# Reshaping a minibinder against a ferric uptake regulator

Our target was a ferric uptake regulator family protein from Eubacteriales, or possibly one domain of it. Members of this family typically bind DNA and regulate genes in response to metals.

Target sequence: MNNGKQYNTKQREMIFRCISSQGGEYVTIKQIAEYLEGRNLKVGLTTIYRTIDKLIAEGKIASVSIDGIKGKCYRFIANSHDKESFPLKCEECGRLVQIKCPELGHLYDHLREEHKVQVDSEKIMFYGICDKCK

The site was mostly helical, edged by loops and strands, and rich in positive charge. Against it we had a minibinder of 92 residues.

Starting binder: NEEDVKISKESREEMVEDFEYQLEEIEELAARHGVSEAFKEEIKELRKSIKELAEMRKKVTDDKEIEQFAVKAEQIEDALRRLARKVKRAAQ

Predicted structure:
């Protein structure tokens, strides 16, 4: 429907803003829905998922399954190719910590060359104990 | 803007799980407030619709079937919203 095109544009902008405004944090579908509702936008779940799939296809966000969190989470993909950073989910406090590690580039090269795999760096998640819980 | 992105397999799986979770929350609310019998048939019909959607998820092979999935998903979402409102009113 013609309404769908105009409606999708405004809804797409707000959904993207919800995800991109989190400073690299991950957001759930529930958080996206609550964000829209707080701005008086009643957006159906089907529309949210269609928008998310489009944003993923455009390379603007990524999805990931995080152990201990029900369902998929989504995060903003910065235009920078910061392949040397990864999130760590702390198993003690549950916090997501962004860690910069220059050695990841070498690891990706090794995996590509020796194991014939290409890692999707935007979907990497490490699990462990953060610095504040040691 | 002019191209519709089809709902991915991953998103279709997530939608079914989300609907199942929502119905479970409605059932718990109704049970907690002693109004389960008032909504028994509506809950049963909605559970059946969600199960049918889950089966569609397994069989989707083309764009027409993806759109049929989306239409049914929207109907289920609307029904879940209406049921949640009715249960909340009865619980007050």
């Amino acid at each position: 429907m013609n309404n769908g095109k105009q409606y999708n544009t405004k809804q797409r902008e707000m959904i993207f803003r919800c995800i991109s405004s989190q400073g690299g944090e991950y957001v759930t579908i529930k958080q996206i829905a609550e964000y829209l509702e707080g701005r008086n936008l009643k957006v159906g779940l089907t529309t949210i998922y269609r928008t998310i799939d489009k944003l993923i296809a455009e390379g603007k966000i990524a999805s990931v399954s995080i152990d201990g969190i029900k369902g998929k989470c989504y995060r903003f993909i910065a235009n920078s190719h910061d392949k040397e950073s990864f999130p760590l989910k702390c198993e003690e406090c549950g916090r997501l910590v962004q860690i910069k590690c220059p050695e990841l580039g070498h690891l990706y090269d090794h995996l590509r060359e020796e194991h014939k795999v290409q890692v999707d760096s935007e979907k990497i998640m490490f699990y462990g104990i953060c610095d504040k819980c040691k | 803007n002019e191209e519709d992105v089809k709902i991915s397999k991953e998103s279709r799986e997530e939608m079914v799980e989300d609907f199942e979770y929502q119905l479970e929350e409605i059932e718990e609310l109704a049970a907690r407030h002693g109004v389960s019998e008032a909504f028994k048939e509506e809950i049963k019909e909605l559970r059946k619709s969600i199960k049918e959607l889950a089966e569609m998820r397994k069989k989707v092979t083309d764009d027409k079937e993806i759109e049929q999935f989306a239409v049914k998903a929207e109907q289920i979402e609307d029904a879940l919203r209406r049921l949640a409102r009715k249960v909340k009113r009865a619980a007050q």

On the target, Leu45, Thr46 and Tyr49 offered a surface to lie against, with the charged Arg50, Asp53 and Lys54 following along the helix, and Lys70 and Lys72 in a nearby loop. The binder met these with its N-terminal loop and its first and third helices.

All structures and binding effects here came from computation, and none from measurement. In each round, one or more swaps were made in the best design so far, the reference, and compared with it.

## 1. Glu14 to Asp

We began in the binder's first helix, where Glu14 lay against the target's Tyr49, Gly71 and Lys72 and hydrogen-bonded to the Lys72 backbone. Shortened to Asp, it scored level with the reference and was not kept. Asp14 still touched Tyr49 and formed a salt bridge with Lys72, which perhaps made up for the lost hydrogen bond and Gly71 contact.

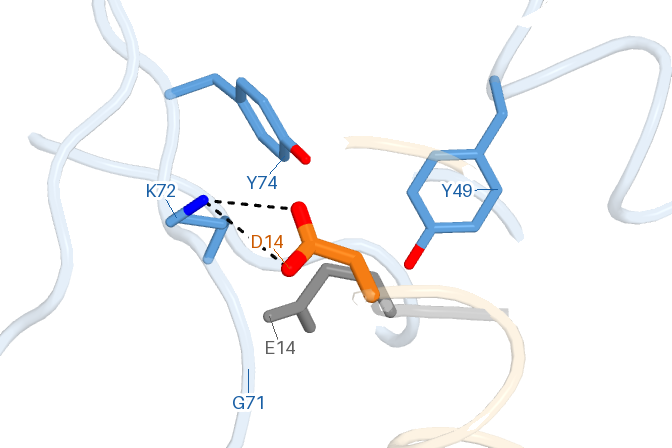
Glu14 to Asp beside the target's Tyr49, Gly71 and Lys72, with the old side chain gray, the new one orange and target residues blue. The close-ups each come from a single predicted structure, whose polar contacts are dashed; the description keeps to bonds found in a majority of the models.

## 2. Asn1 to Gly, Glu14 to Asp

The same swap was joined by one at the binder's tip, where Asn1 grazed the target's Lys54. Again the calculation showed no real preference, and the reference stayed. Asp14 behaved as before and Gly1 made no lasting contact, so the tip seemed to matter little.

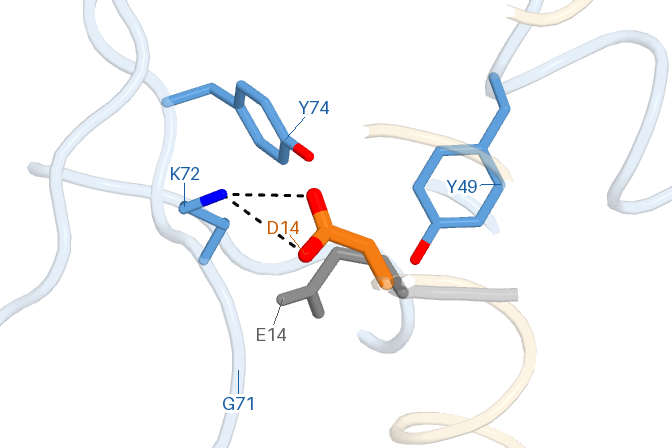
Glu14 to Asp near the target's Tyr49, Lys72 and Tyr74.

## 3. Glu10 to Tyr

Glu10, in the binder's first helix, rested on the target's Lys72 and formed a salt bridge with it. Tyr here was disfavored by the calculation. The ring still touched Lys72, but contact alone apparently could not replace the paired charges.

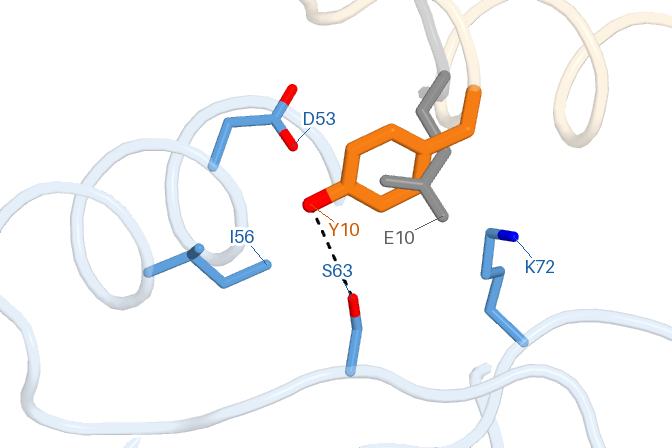
Glu10 to Tyr near the target's Ser63 and Lys72.

## 4. Ser11 to Ala, Glu67 to Lys

The binder's Ser11 touched the target's Tyr49 and hydrogen-bonded to Asp53, while Glu67, in the third helix, formed a salt bridge with Arg50. The double swap scored below the reference, and the binder could not be placed reliably. Losing a hydroxyl and setting a positive charge opposite Arg50 were both plausible causes.

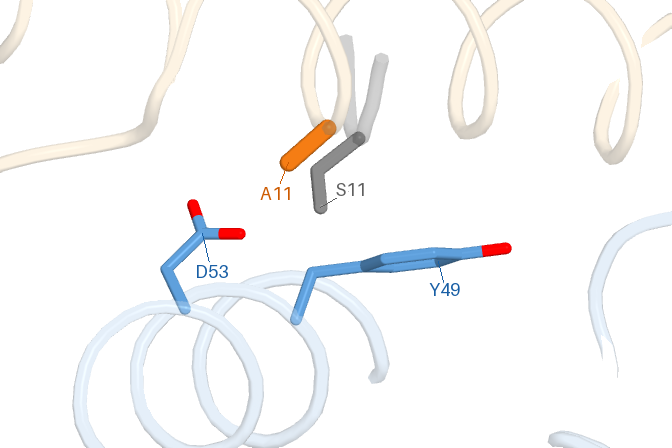
Ser11 to Ala beside the target's Tyr49 and Asp53.

## 5. Ser8 to Thr

In the binder's loop, Ser8 hydrogen-bonded to the target's Asp53 through both backbone and side chain. Thr left predicted affinity about the same and was not adopted. It kept the hydroxyl and those bonds, adding some contact with Asp53 to no evident benefit.

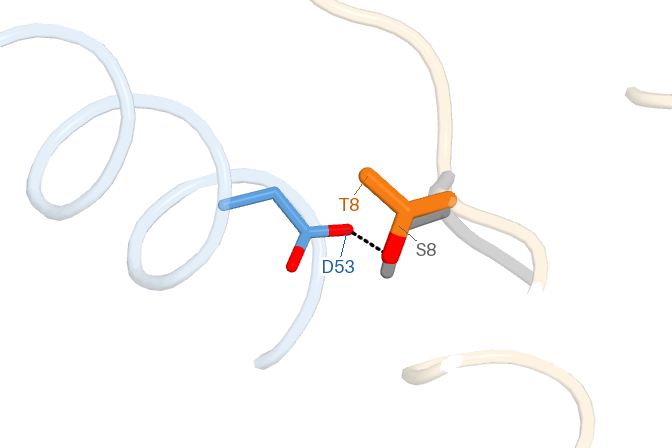
Ser8 to Thr beside the target's Asp53.

## 6. Asn1 to Gly, Glu10 to Lys

Next, the binder's Asn1, which brushed Lys54, was trimmed again, and Glu10, partner of the target's Lys72, had its charge reversed. This pair was expected to reduce affinity. Lys10 found a hydrogen bond to the target's Ser63 but sat close to Lys72. Since Gly1 had been tolerated earlier, repulsion in place of a salt bridge was the likelier cause.

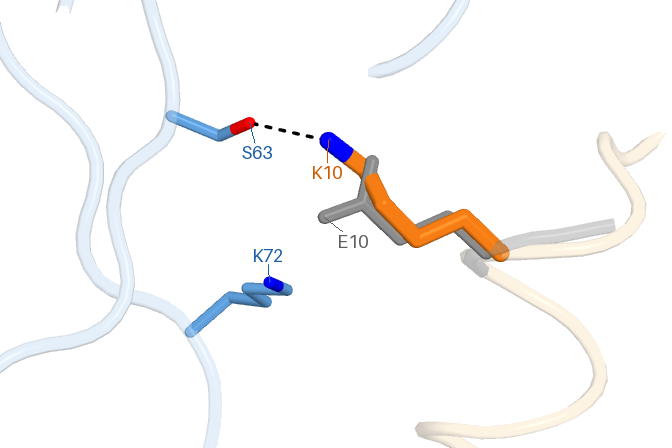
Glu10 to Lys near the target's Ser63 and Lys72.

## 7. Glu10 to Lys, Glu14 to Asp

Both of the binder's glutamates that touched the target's Lys72 now changed together. The result scored about even with the reference, which stayed. Lys10 again bonded to Ser63, but its like-charged neighbor was now the target's Lys123, while Asp14 lay against Tyr49 and Lys72. Moving away from Lys72 may have eased the penalty, though the contacts did not fully explain it.

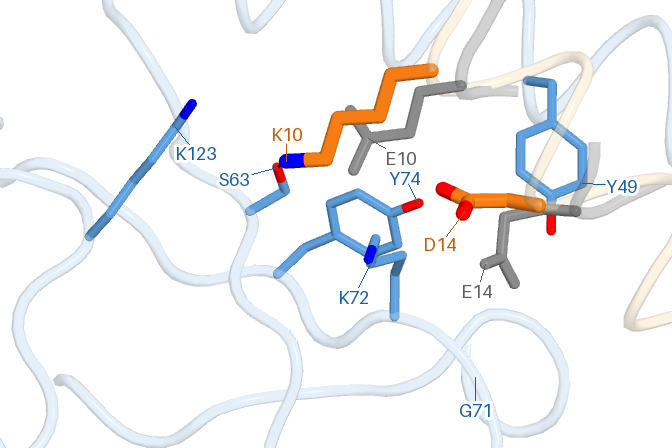
Glu10 to Lys and Glu14 to Asp among the target's Tyr49, Ser63, Lys72 and Lys123.

## 8. Ile7 to Leu

Ile7, in the binder's loop, leaned on the target's Arg50. The calculation favored Leu, and this became the reference. Leu7 touched Tyr49 as well as Arg50. Leucine branches farther from the backbone than isoleucine, which probably let it reach the aromatic ring.

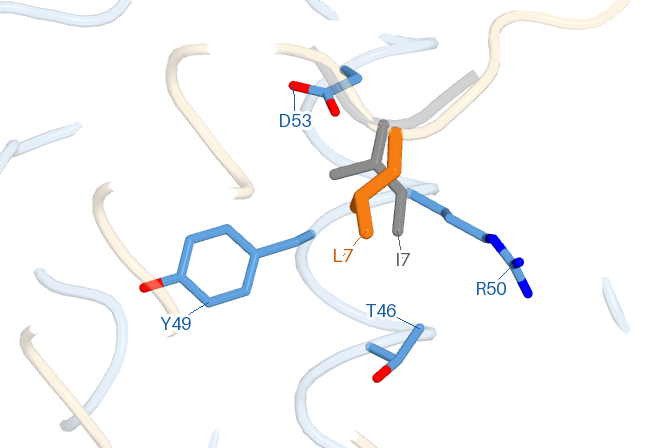
Ile7 to Leu near the target's Thr46, Tyr49, Arg50 and Asp53.

## 9. Leu7 to Val, Glu67 to Ser

Two binder residues that met the target's Arg50 were made smaller: Leu7, which also touched Tyr49, and the salt-bridging Glu67. The design scored below the reference. Val7 only skimmed the target helix and Ser67 lost contact, so either a looser fit or the missing charge could have been responsible.

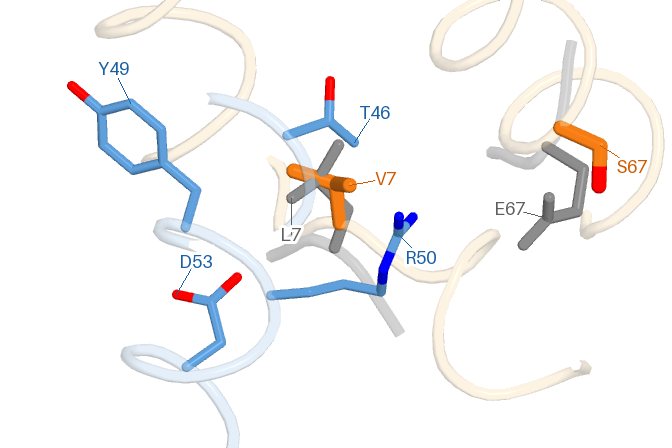
Leu7 to Val and Glu67 to Ser near the target's Thr46, Tyr49 and Arg50.

## 10. Glu14 to Asp, Glu74 to Asp

Here the binder's Glu14, against Tyr49, Gly71 and Lys72, was shortened along with Glu74, which touched the target's Thr46 from the third helix. The pair was expected to enhance affinity, and both were carried forward.

The binder settled into a different position. Asp74 hydrogen-bonded to Thr46, Asp14 formed a salt bridge with Lys72, and the binder's Met15 and Glu24 reached Leu45 and Lys70, respectively. Asp14 had been neutral alone, hinting at Asp74 or the combination, but Asp74 was never tested by itself.

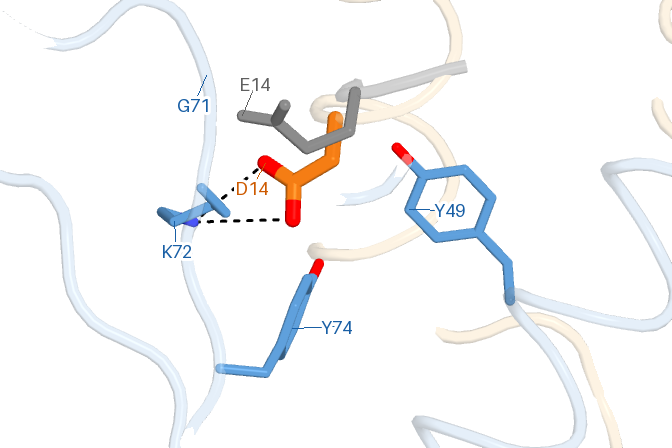
Glu14 to Asp beside the target's Tyr49, Gly71 and Lys72.

## 11. Glu3 to Leu, Val5 to Arg

In the binder's loop, Glu3 had no regular partner and Val5 touched the target's Lys54. Swapping both made little difference to the calculation, and neither was kept. Neither new side chain engaged the target, suggesting that the Val5 contact was dispensable.

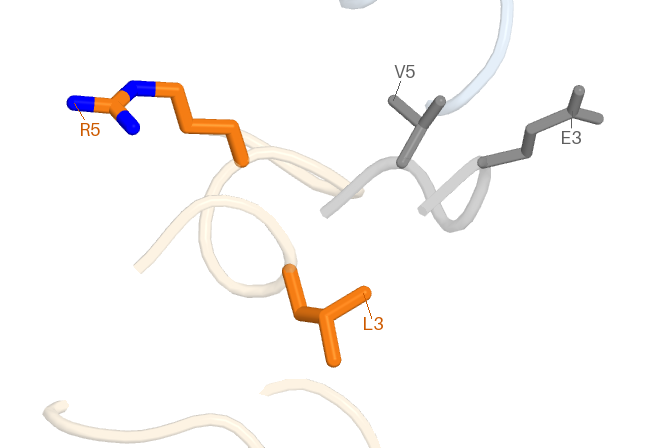
Glu3 to Leu and Val5 to Arg, with the old binder overlaid on the new pose and no target residue near enough to draw.

## 12. Leu7 to Tyr, Asp14 to Tyr

Aromatic rings replaced the binder's Leu7, which lay against Tyr49 and Arg50, and Asp14, which met Tyr49 and paired with Lys72. This scored far below the reference, with no trustworthy arrangement of the complex. The rings may have crowded the target's Tyr49, and a negative charge was lost too, but the blame could not be divided.

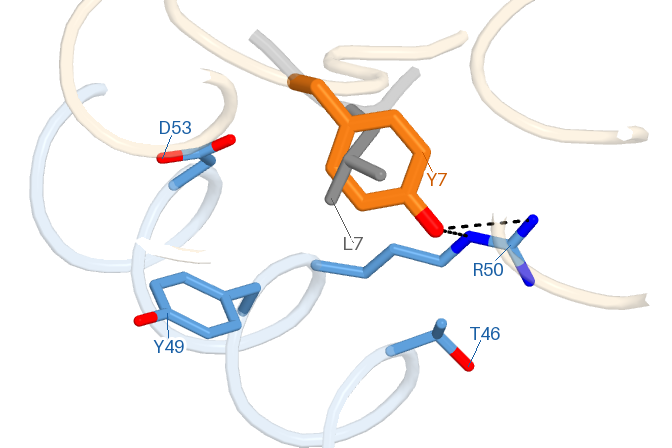
Leu7 to Tyr near the target's Thr46, Tyr49, Arg50 and Asp53.

## 13. Leu7 to Met, Ser8 to Arg

Longer side chains went in at the binder's Leu7, beside Tyr49 and Arg50, and at Ser8, bonded to the target's Asp53. The calculation disfavored them. Met7 touched Thr46 and Arg50 but missed Tyr49. Arg8 kept the backbone bond and gained a salt bridge to Asp53, which apparently did not offset losing the hydroxyl, the Tyr49 contact, or both.

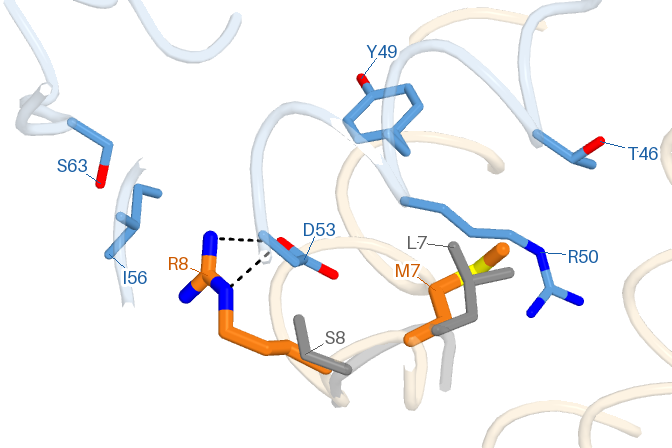
Leu7 to Met and Ser8 to Arg near the target's Tyr49, Arg50 and Asp53.

## 14. Ser8 to Thr, Ser11 to Ala

Both of these binder serines hydrogen-bonded to the target's Asp53, and Ser11 also touched Tyr49. Changing them together was expected to reduce affinity. Thr8 retained its bonds, whereas Ala11 kept only the Tyr49 contact. Because Thr8 alone had been neutral in an earlier reference, the missing hydroxyl at position 11 was the probable cause.

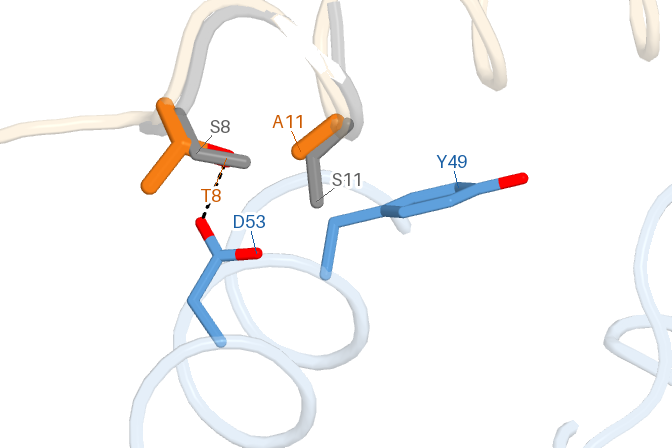
Ser8 to Thr and Ser11 to Ala beside the target's Tyr49 and Asp53.

## 15. Asp4 to Glu

Asp4, in the binder's loop, had no persistent contact with the target. The Glu version scored much like the reference and was set aside. It carried the same charge and likewise found no partner.

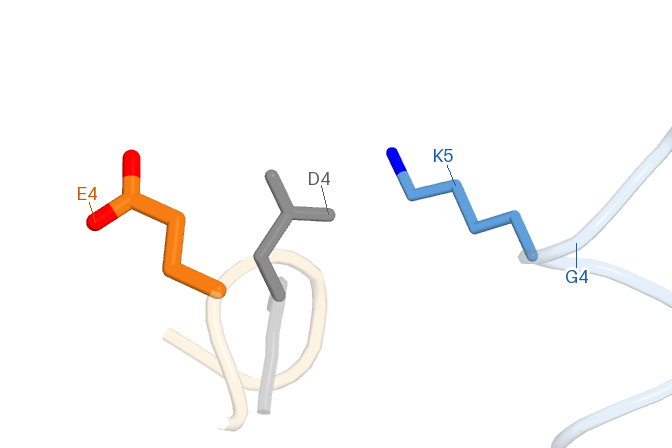
Asp4 to Glu near the target's Gly4 and Lys5.

## 16. Val5 to Ile, Lys6 to Arg, Glu24 to Asp

The binder's Val5 touched the target's Lys54, Lys6 brushed Asp53, and Glu24 formed a salt bridge with Lys70. These conservative swaps were neither favored nor disfavored, so the reference stood. Ile5 made a backbone hydrogen bond to Arg50, Arg6 still grazed Asp53, and Asp24 lost Lys70. Gain and loss may have canceled, or both may have been minor.

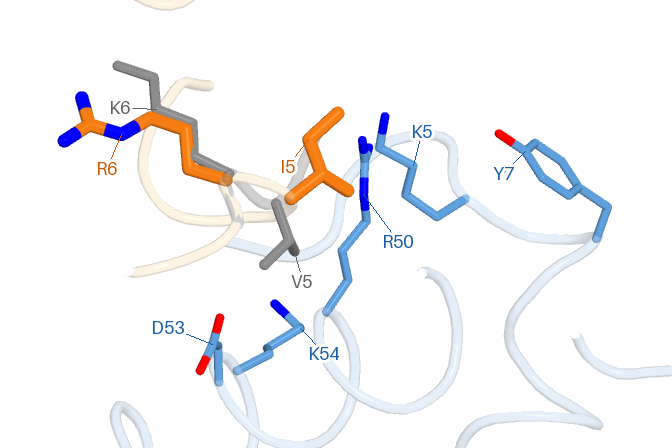
Val5 to Ile and Lys6 to Arg near the target's Arg50, Asp53 and Lys54.

## 17. Ser8 to Tyr, Glu17 to Asp

The binder's Ser8 held the target's Asp53, while Glu17, in the first helix, was not engaged. This pair was strongly disfavored by the calculation. Tyr8 hardly met Asp53, and the binder moved: Leu7 lost Tyr49 and Arg50, and Ser11 lost Tyr49. The binder's Arg12 and Met15 made new contacts, but these did not compensate. With Asp17 still off the interface, the bulky ring was the likelier cause.

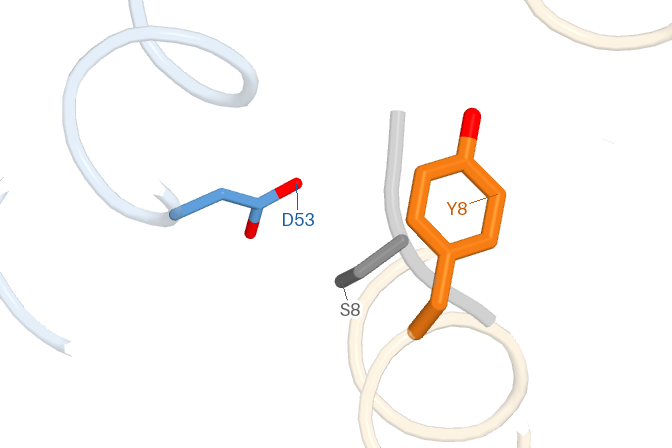
Ser8 to Tyr beside the target's Asp53.

## 18. Met15 to Leu, Gln22 to Phe

In the binder's first helix, Met15 covered the target's Leu45, Thr46 and Tyr49, while Gln22 had no stable partner. The new design scored above the reference and replaced it. Leu15 touched the same residues and Phe22 stayed off the target, so the contacts did not explain the gain. A less flexible leucine or a steadier binder fold might have contributed.

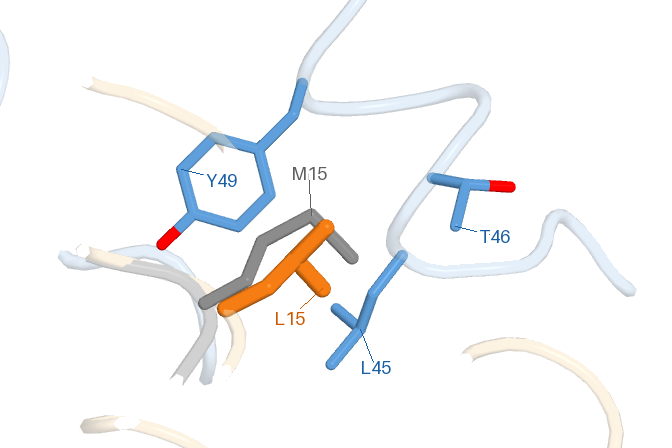
Met15 to Leu against the target's Leu45, Thr46 and Tyr49.

## 19. Ser8 to Thr, Asp18 to Gln, Gln75 to Arg

The binder's Ser8 bonded to the target's Asp53, Asp18 in the first helix now hydrogen-bonded to Tyr49, and Gln75 in the third helix touched nothing consistently. Together the swaps were expected to enhance affinity, and all were kept.

Thr8 preserved the Asp53 bonds, Gln18 only brushed Tyr49, Lys70 and Gly71, and Arg75 stayed clear. The binder's Asp14 traded its salt bridge for hydrogen bonds to Tyr49 and the Lys72 backbone, and Glu10 regained close contact with Lys72. Gln18 may have freed Tyr49 for Asp14, though no single swap could be credited.

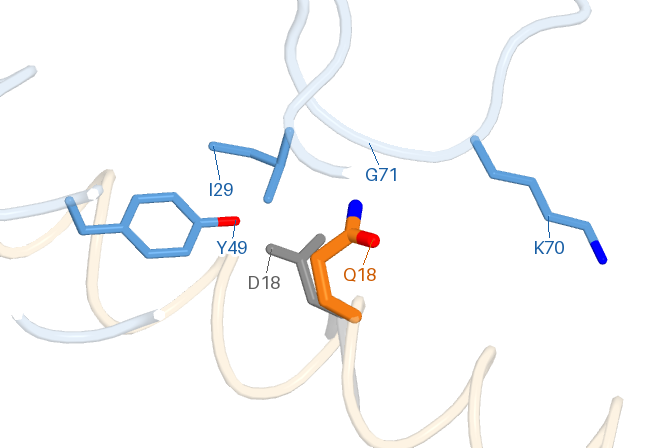
Asp18 to Gln near the target's Ile29, Tyr49, Lys70 and Gly71.

## What the predictions favored

The design from round 19 was the best overall and scored far above the start, with a confidently predicted interface. It carried Leu7, Thr8, Asp14, Leu15, Gln18, Phe22, Asp74 and Arg75.

Final binder: NEEDVKLTKESREDLVEQFEYFLEEIEELAARHGVSEAFKEEIKELRKSIKELAEMRKKVTDDKEIEQFAVKADRIEDALRRLARKVKRAAQ

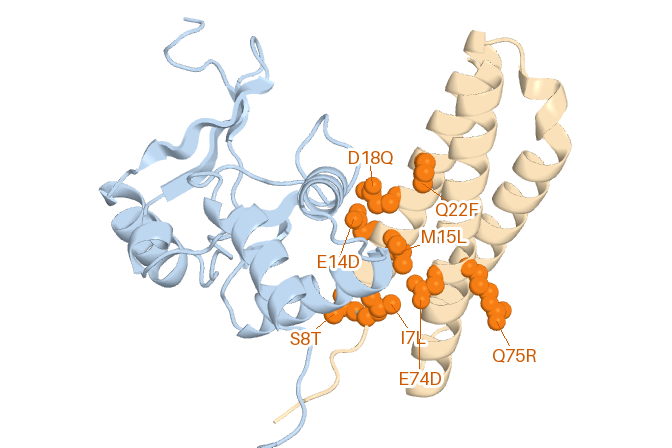
The final complex, with the target pale blue, the binder pale orange and side chains that differ from the start as orange spheres.

The predictions favored medium-sized hydrophobic side chains around the target's Tyr49: leucine at binder position 7, reaching Arg50 too, and leucine at 15, which shared Leu45 with Phe19. For the target's Asp53, they favored small hydroxyl-bearing residues, Ser or Thr at position 8 and Ser at 11.

Around this center, the preferred designs were acidic. The binder's Glu10 and Asp14 met Lys72, Glu67 paired with Arg50, and Asp74 bonded to Thr46. Glu25 with the target's Lys30, and Glu77 with the Leu45 backbone, also appeared in the final model but were never varied. Binder positions 1 and 3 to 6 seemed tolerant.

What to avoid came mostly from combined swaps, so it was less certain. The calculation disfavored designs with tyrosine at binder positions 7, 8, 10 or 14, with Val or Met at 7, without the hydroxyl at 11 or the acid at 67, or with a positive charge placed close to the target's Lys72.